Engineer: The target is a bacterial polyketide cyclase: MEPLTLNNPPAVNVQMLIRVPARDAFQAFIDPDITSNFWFSRSDGPLKVGIPNRFYFDMYNISGPVNVMSIEEDKRIQIEWGDAPHDSRVEWTFEDRGDNTTLVKICNNGFSGDGDSQMAIAIDSMGGFAMLLAGAKAWLEHNIELKLTSDSFPDGHP

The starting minibinder is: MSEVEKLRAEFRSLIKELKELANETKSEAIRGVAERFIDVLEEQDKNMPDDPKIAKRMYELLIEVAKRAVKLIKRLMAQ

Analyst: All structures and outcomes here are computed predictions, not measurements, and real binding may differ.

Engineer: What does I54F/L72M do to the binder?

Analyst: Ile54 grazes target Leu4, Thr5, Leu6 and Met119, while Leu72 rests against target Leu148 and Asp151. The pair is predicted to be strongly deleterious. No reliable pose emerges, and neither substitution can be blamed alone.

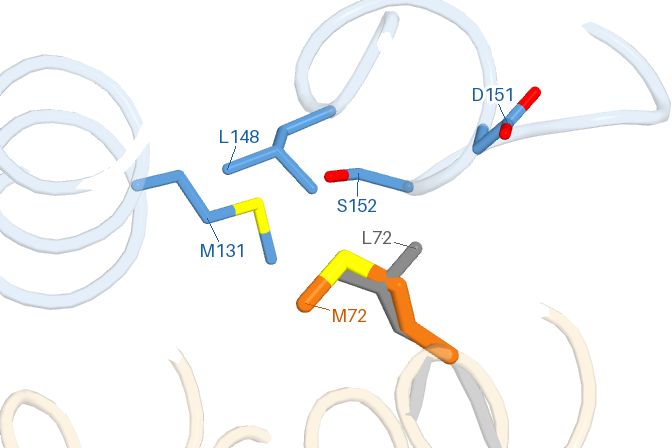
L72M, with the old side chain gray, the new one orange, and target Met131, Leu148, Asp151 and Ser152 blue. These views use one predicted model apiece and draw its polar contacts as dashes; a bond that most other predictions lack is treated as absent in the text.

Engineer: What about A29G?

Analyst: Ala29, on the binder's second helix, sits against target Leu146. Computed binding goes down sharply, leaving no dependable pose. Glycine probably costs both a nonpolar contact and some helix stability.

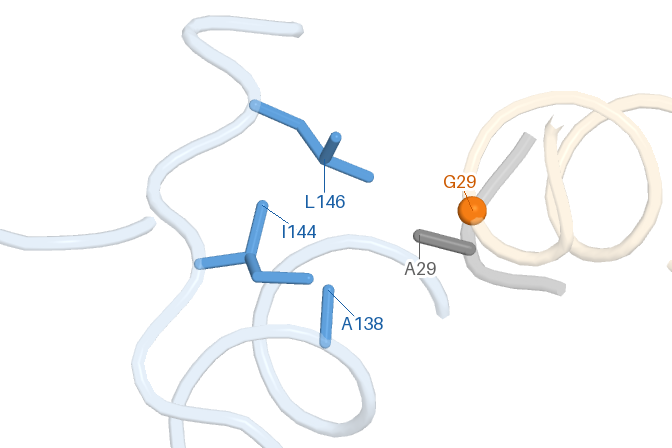
A29G beside target Ala138, Ile144 and Leu146.

Engineer: And V65P, in the third helix?

Analyst: Val65 lightly touches Ile123, Met126 and Gly127 on a target helix. This variant is much less likely to bind, by the model. Proline grazes only Ile123, which binder Met58 no longer packs against, although binder Arg57 gains a salt bridge to target Asp116. Lacking a backbone amide hydrogen, proline likely disturbs the helix.

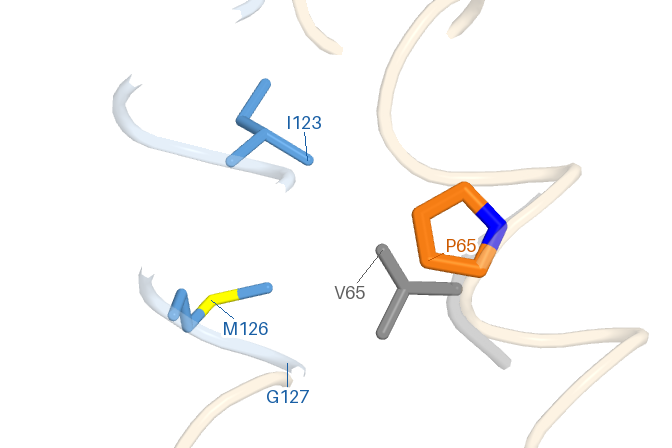
V65P with target Ile123, Met126 and Gly127.

Engineer: How does L76M fare?

Analyst: Leu76, late in the third helix, lies against target Leu148. Computed binding goes down. Methionine keeps that contact and adds target Leu146, and binder Arg75 gains a hydrogen bond to the backbone of target Asp151, so the contacts don't explain the decline.

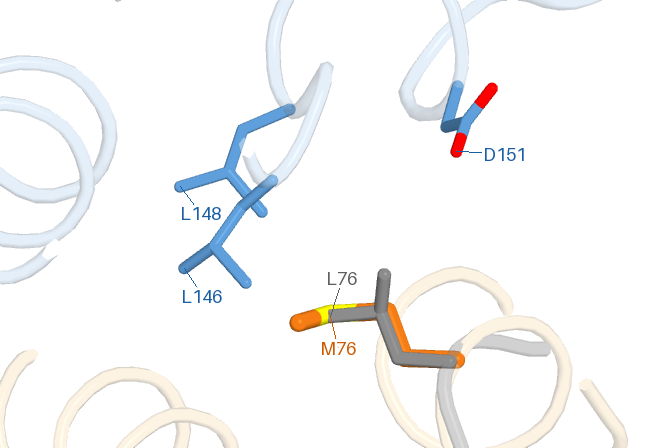
L76M near target Leu146, Leu148 and Asp151.

Engineer: What happens with A29S/R57L?

Analyst: Ala29 meets target Leu146, and Arg57, in the third helix, lies along target Leu4 and Met119. Together the substitutions are predicted to be highly deleterious, with no trustworthy pose. A hydroxyl in a nonpolar spot or the loss of arginine's reach could be responsible.

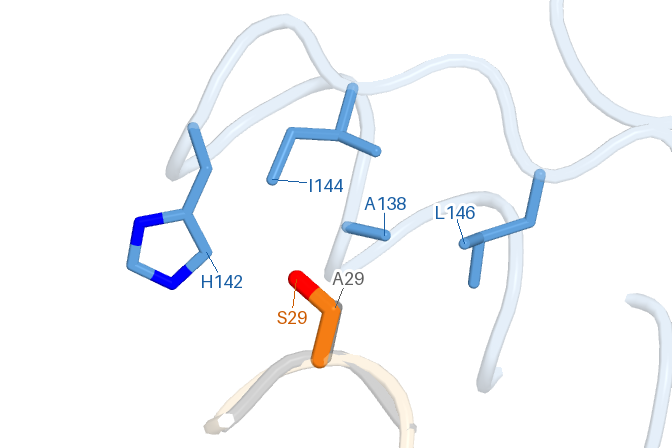
A29S laid onto the earlier design's pose, with target Ala138, His142, Ile144 and Leu146.

Engineer: What does I54K give?

Analyst: Ile54 skims target Leu4, Thr5, Leu6 and Met119. Computed binding drops steeply, and the model cannot place the binder with confidence. A positive charge may be poorly tolerated beside this largely nonpolar patch.

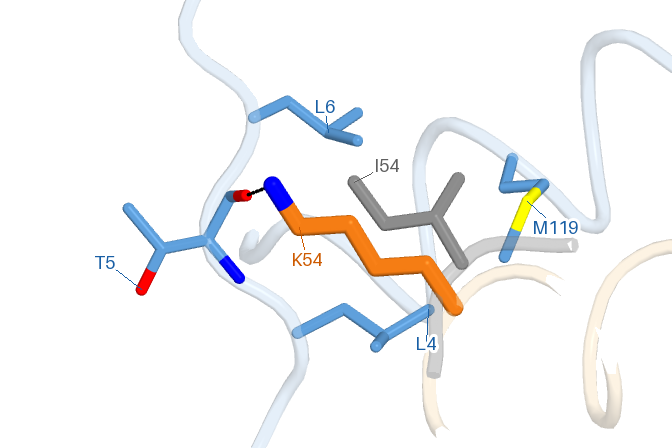
I54K with target Leu4, Thr5, Leu6 and Met119.

Engineer: And R57Y?

Analyst: Arg57 leans on target Leu4 and Met119. By the model, the variant is far less likely to bind. It has no reliable pose, perhaps because a rigid ring cannot replace a flexible, positively charged chain near target Asp116.

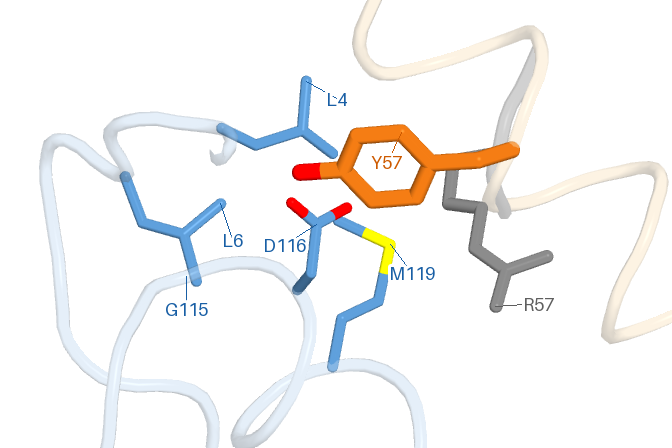
R57Y laid onto the earlier design's pose, with target Leu4, Asp116 and Met119.

Engineer: How about A9I/K53R?

Analyst: Ala9, in the first helix, has no steady target contact, and Lys53, in the third, brushes target Leu4. The pair is predicted to be beneficial, and this variant becomes the working design. Ile9 also lacks steady contact, while Arg53 grazes target Glu2, Pro3 and Leu4. Binder Arg57 gains a salt bridge to target Asp116, and binder Met58 loses its packing with target Ile123. Arginine's reach toward the target's N-terminal loop may help, but neither substitution is isolated.

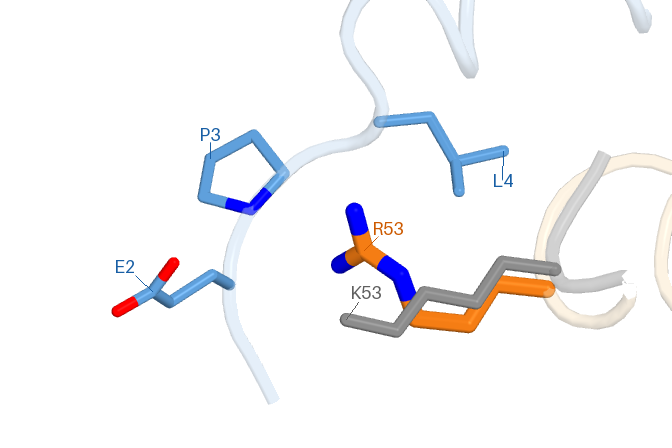
K53R beside target Glu2, Pro3 and Leu4.

Engineer: What does E28Y/Q79M do on that background?

Analyst: Glu28, in the second helix, just reaches target His142, and the terminal Gln79 brushes target Asp151. Computed binding goes down a long way. Tyr28 settles against target Lys137 and His142, while Met79 has no steady partner. Losing a negative charge near target Arg19 might outweigh the added packing, though either substitution could be at fault.

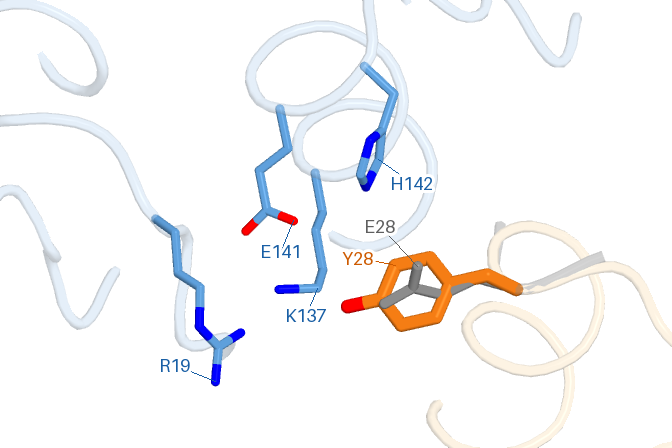
E28Y with target Arg19, Lys137, Glu141 and His142.

Engineer: And G32N?

Analyst: Gly32, in the second helix, has only glancing contact with target Ala134. The model makes this variant more likely to bind, so Asn32 joins the working design. It rests against target Lys137, and probably helps by adding contact and making the helix less flexible.

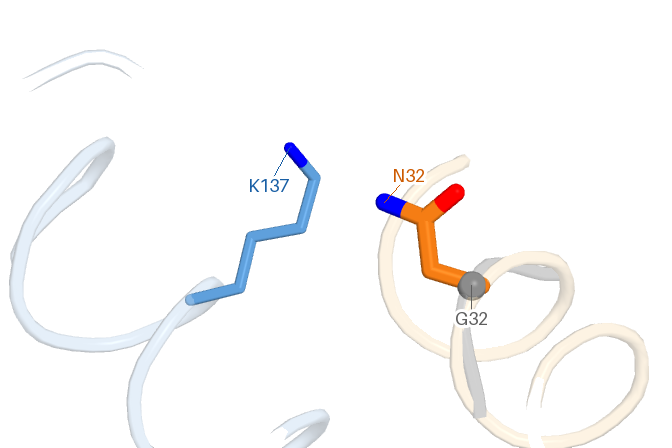
G32N beside target Lys137.

Engineer: What comes of N32R/R68E?

Analyst: Asn32 touches target Lys137, and Arg68, in the third helix, lies against target Phe153. The combination is predicted to be severely deleterious. The binder adopts a different pose, with Arg32 grazing target Asp124 and Glu68 against target Met16. Repulsion from target Lys137 or lost packing with Phe153 could drive the shift.

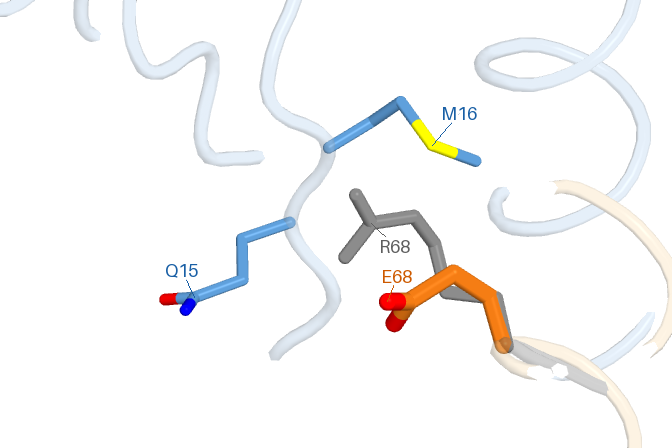
R68E with target Gln15 and Met16, the old binder laid onto the new pose.

Engineer: How does I54A turn out?

Analyst: In the working design, Ile54 contacts target Leu6. The substitution is predicted to be neutral and is not kept. Alanine only skims target Leu4 and Met119, but binder Gln44 and Met58 gain packing with target Ile123, and binder Leu72 with target Met131. Those gains may offset the smaller side chain.

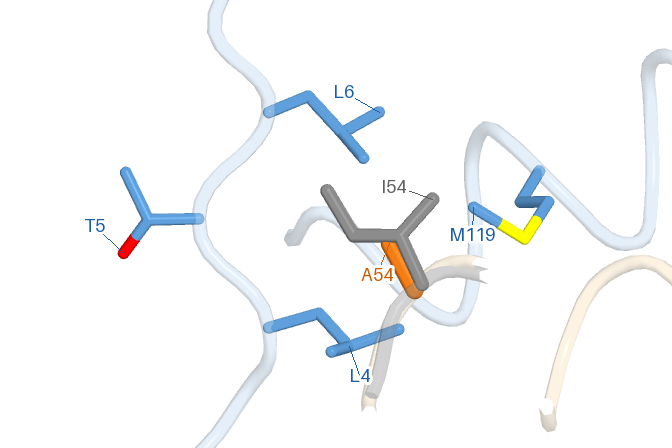
I54A near target Leu4, Thr5, Leu6 and Met119.

Engineer: What about R53E?

Analyst: Arg53 now forms a salt bridge with target Glu2 and rests on target Leu4. Computed binding falls heavily, with no dependable pose. Reversing the charge likely turns attraction to Glu2 into repulsion.

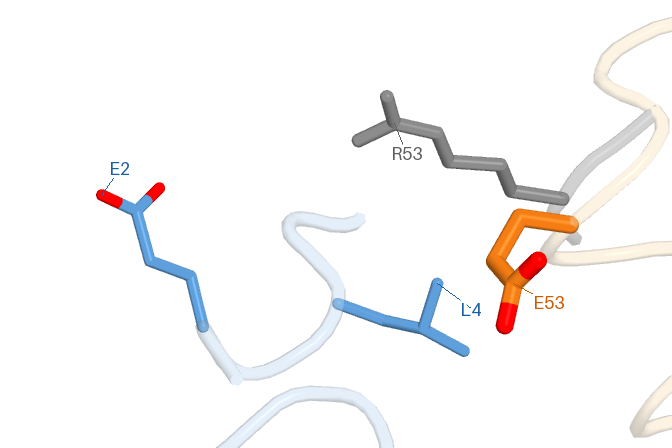
R53E with target Glu2 and Leu4.

Engineer: And A29G on the current working design?

Analyst: Ala29 still sits against target Leu146. Again the variant is much less likely to bind, by the model, and cannot be placed reliably. The substitutions kept so far apparently don't compensate for the missing methyl group.

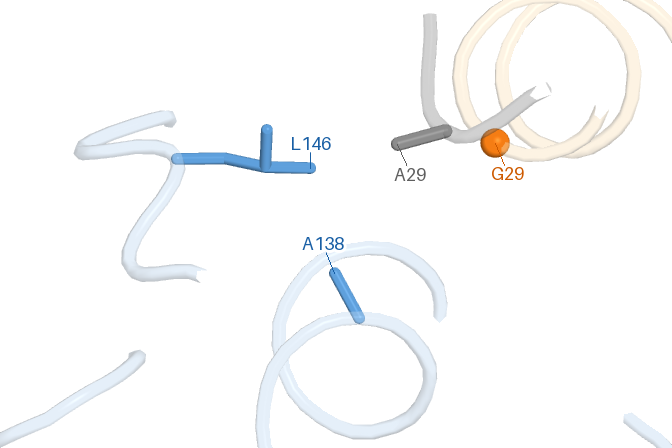
A29G beside target Ala138 and Leu146.

Engineer: What does R57N do?

Analyst: Arg57 lies along target Leu4 and Met119 and pairs with target Asp116. Asparagine is predicted to be strongly deleterious, and no convincing pose remains. Short and uncharged, it probably supplies neither the packing nor the salt bridge.

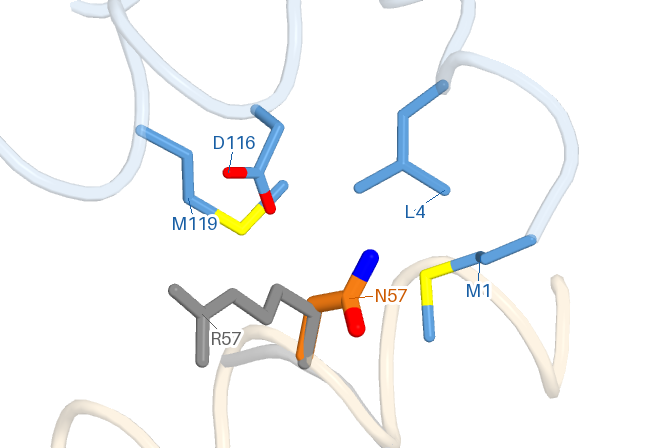
R57N laid onto the earlier design's pose, with target Met1, Leu4, Asp116 and Met119.

Engineer: How about R36I?

Analyst: Arg36, in the second helix, hydrogen-bonds to the backbone of target Gln15 and contacts target Met16 and Ala130. Computed binding goes up, and Ile36 enters the working design. It nestles among target Val14, Met16, Ala130 and Leu133. Binder Leu72 gains contact with target Met131, while binder Val40 loses target Ala130 and binder Arg75 loses target Pro154. This nonpolar patch seems to suit a branched hydrocarbon well enough to repay the lost hydrogen bond.

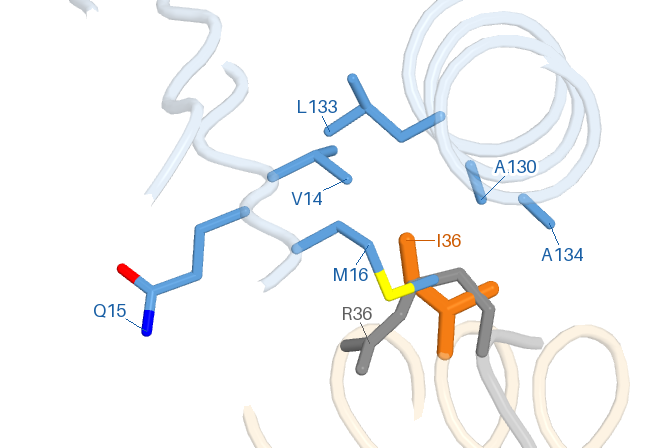
R36I among target Val14, Gln15, Met16, Ala130 and Leu133.

Engineer: And I54H?

Analyst: Ile54 rests on target Leu6. Computed binding is essentially unchanged, so isoleucine stays. Histidine contacts target Leu4 and Leu6 and hydrogen-bonds to the backbone of target Thr5. The cost of shielding a polar ring from water may cancel those gains.

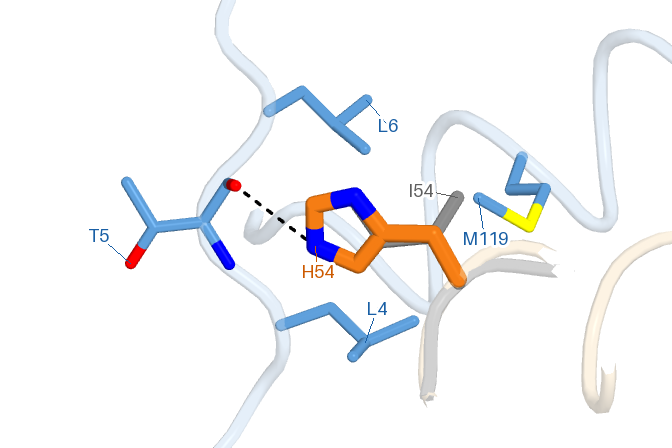
I54H with target Leu4, Thr5, Leu6 and Met119.

Engineer: Which design is best overall?

Analyst: The one carrying A9I/G32N/R36I/K53R. Its interface is confidently modelled, and its computed binding is far above that of the start: MSEVEKLRIEFRSLIKELKELANETKSEAIRNVAEIFIDVLEEQDKNMPDDPRIAKRMYELLIEVAKRAVKLIKRLMAQ

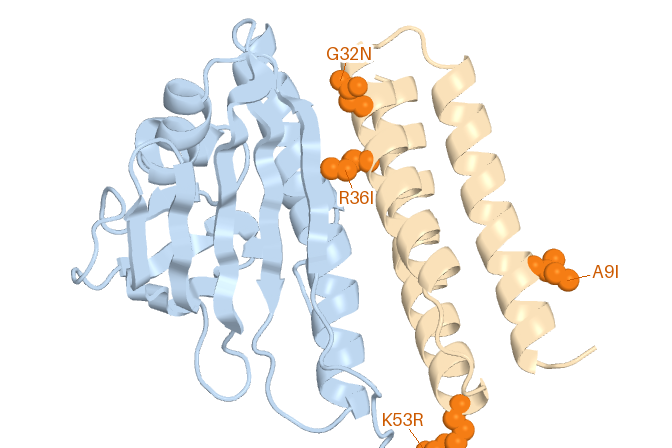
The final complex, with the target pale blue, the binder pale orange, and the A9I/G32N/R36I/K53R side chains as orange spheres.

Engineer: What does this target want from a binder?

Analyst: The predictions favor a mostly nonpolar face built from two helices. On the binder's second helix, Ala29 and Val33 meet target Leu146, Ala134 and Leu148, while Ile36, Phe37 and Val40 cover the target's helix from Met126 to Leu133 and its strand at Val14 and Met16. Isoleucine is preferred to arginine at position 36, and asparagine to glycine at 32, facing target Lys137. On the third helix, Met58, Leu61, Leu62 and Val65 gather around target Ile123, and Leu72 and Leu76 cover target Leu148.

Around that core, the model favors long, charged side chains: binder Arg53 by target Glu2, Arg57 along target Leu4 and Met119, Arg68 against target Phe153, and Glu28 paired with target Arg19. The case for the last two is weaker, since each changes only alongside another substitution. Binder position 54 accepts isoleucine, alanine or histidine in the later designs, though lysine fares badly in the starting one.

The predictions argue against glycine at binder position 29, proline at 65, glutamate at 53, tyrosine or asparagine at 57 and, less strongly, methionine at 76. Extra contacts alone do not guarantee better computed binding.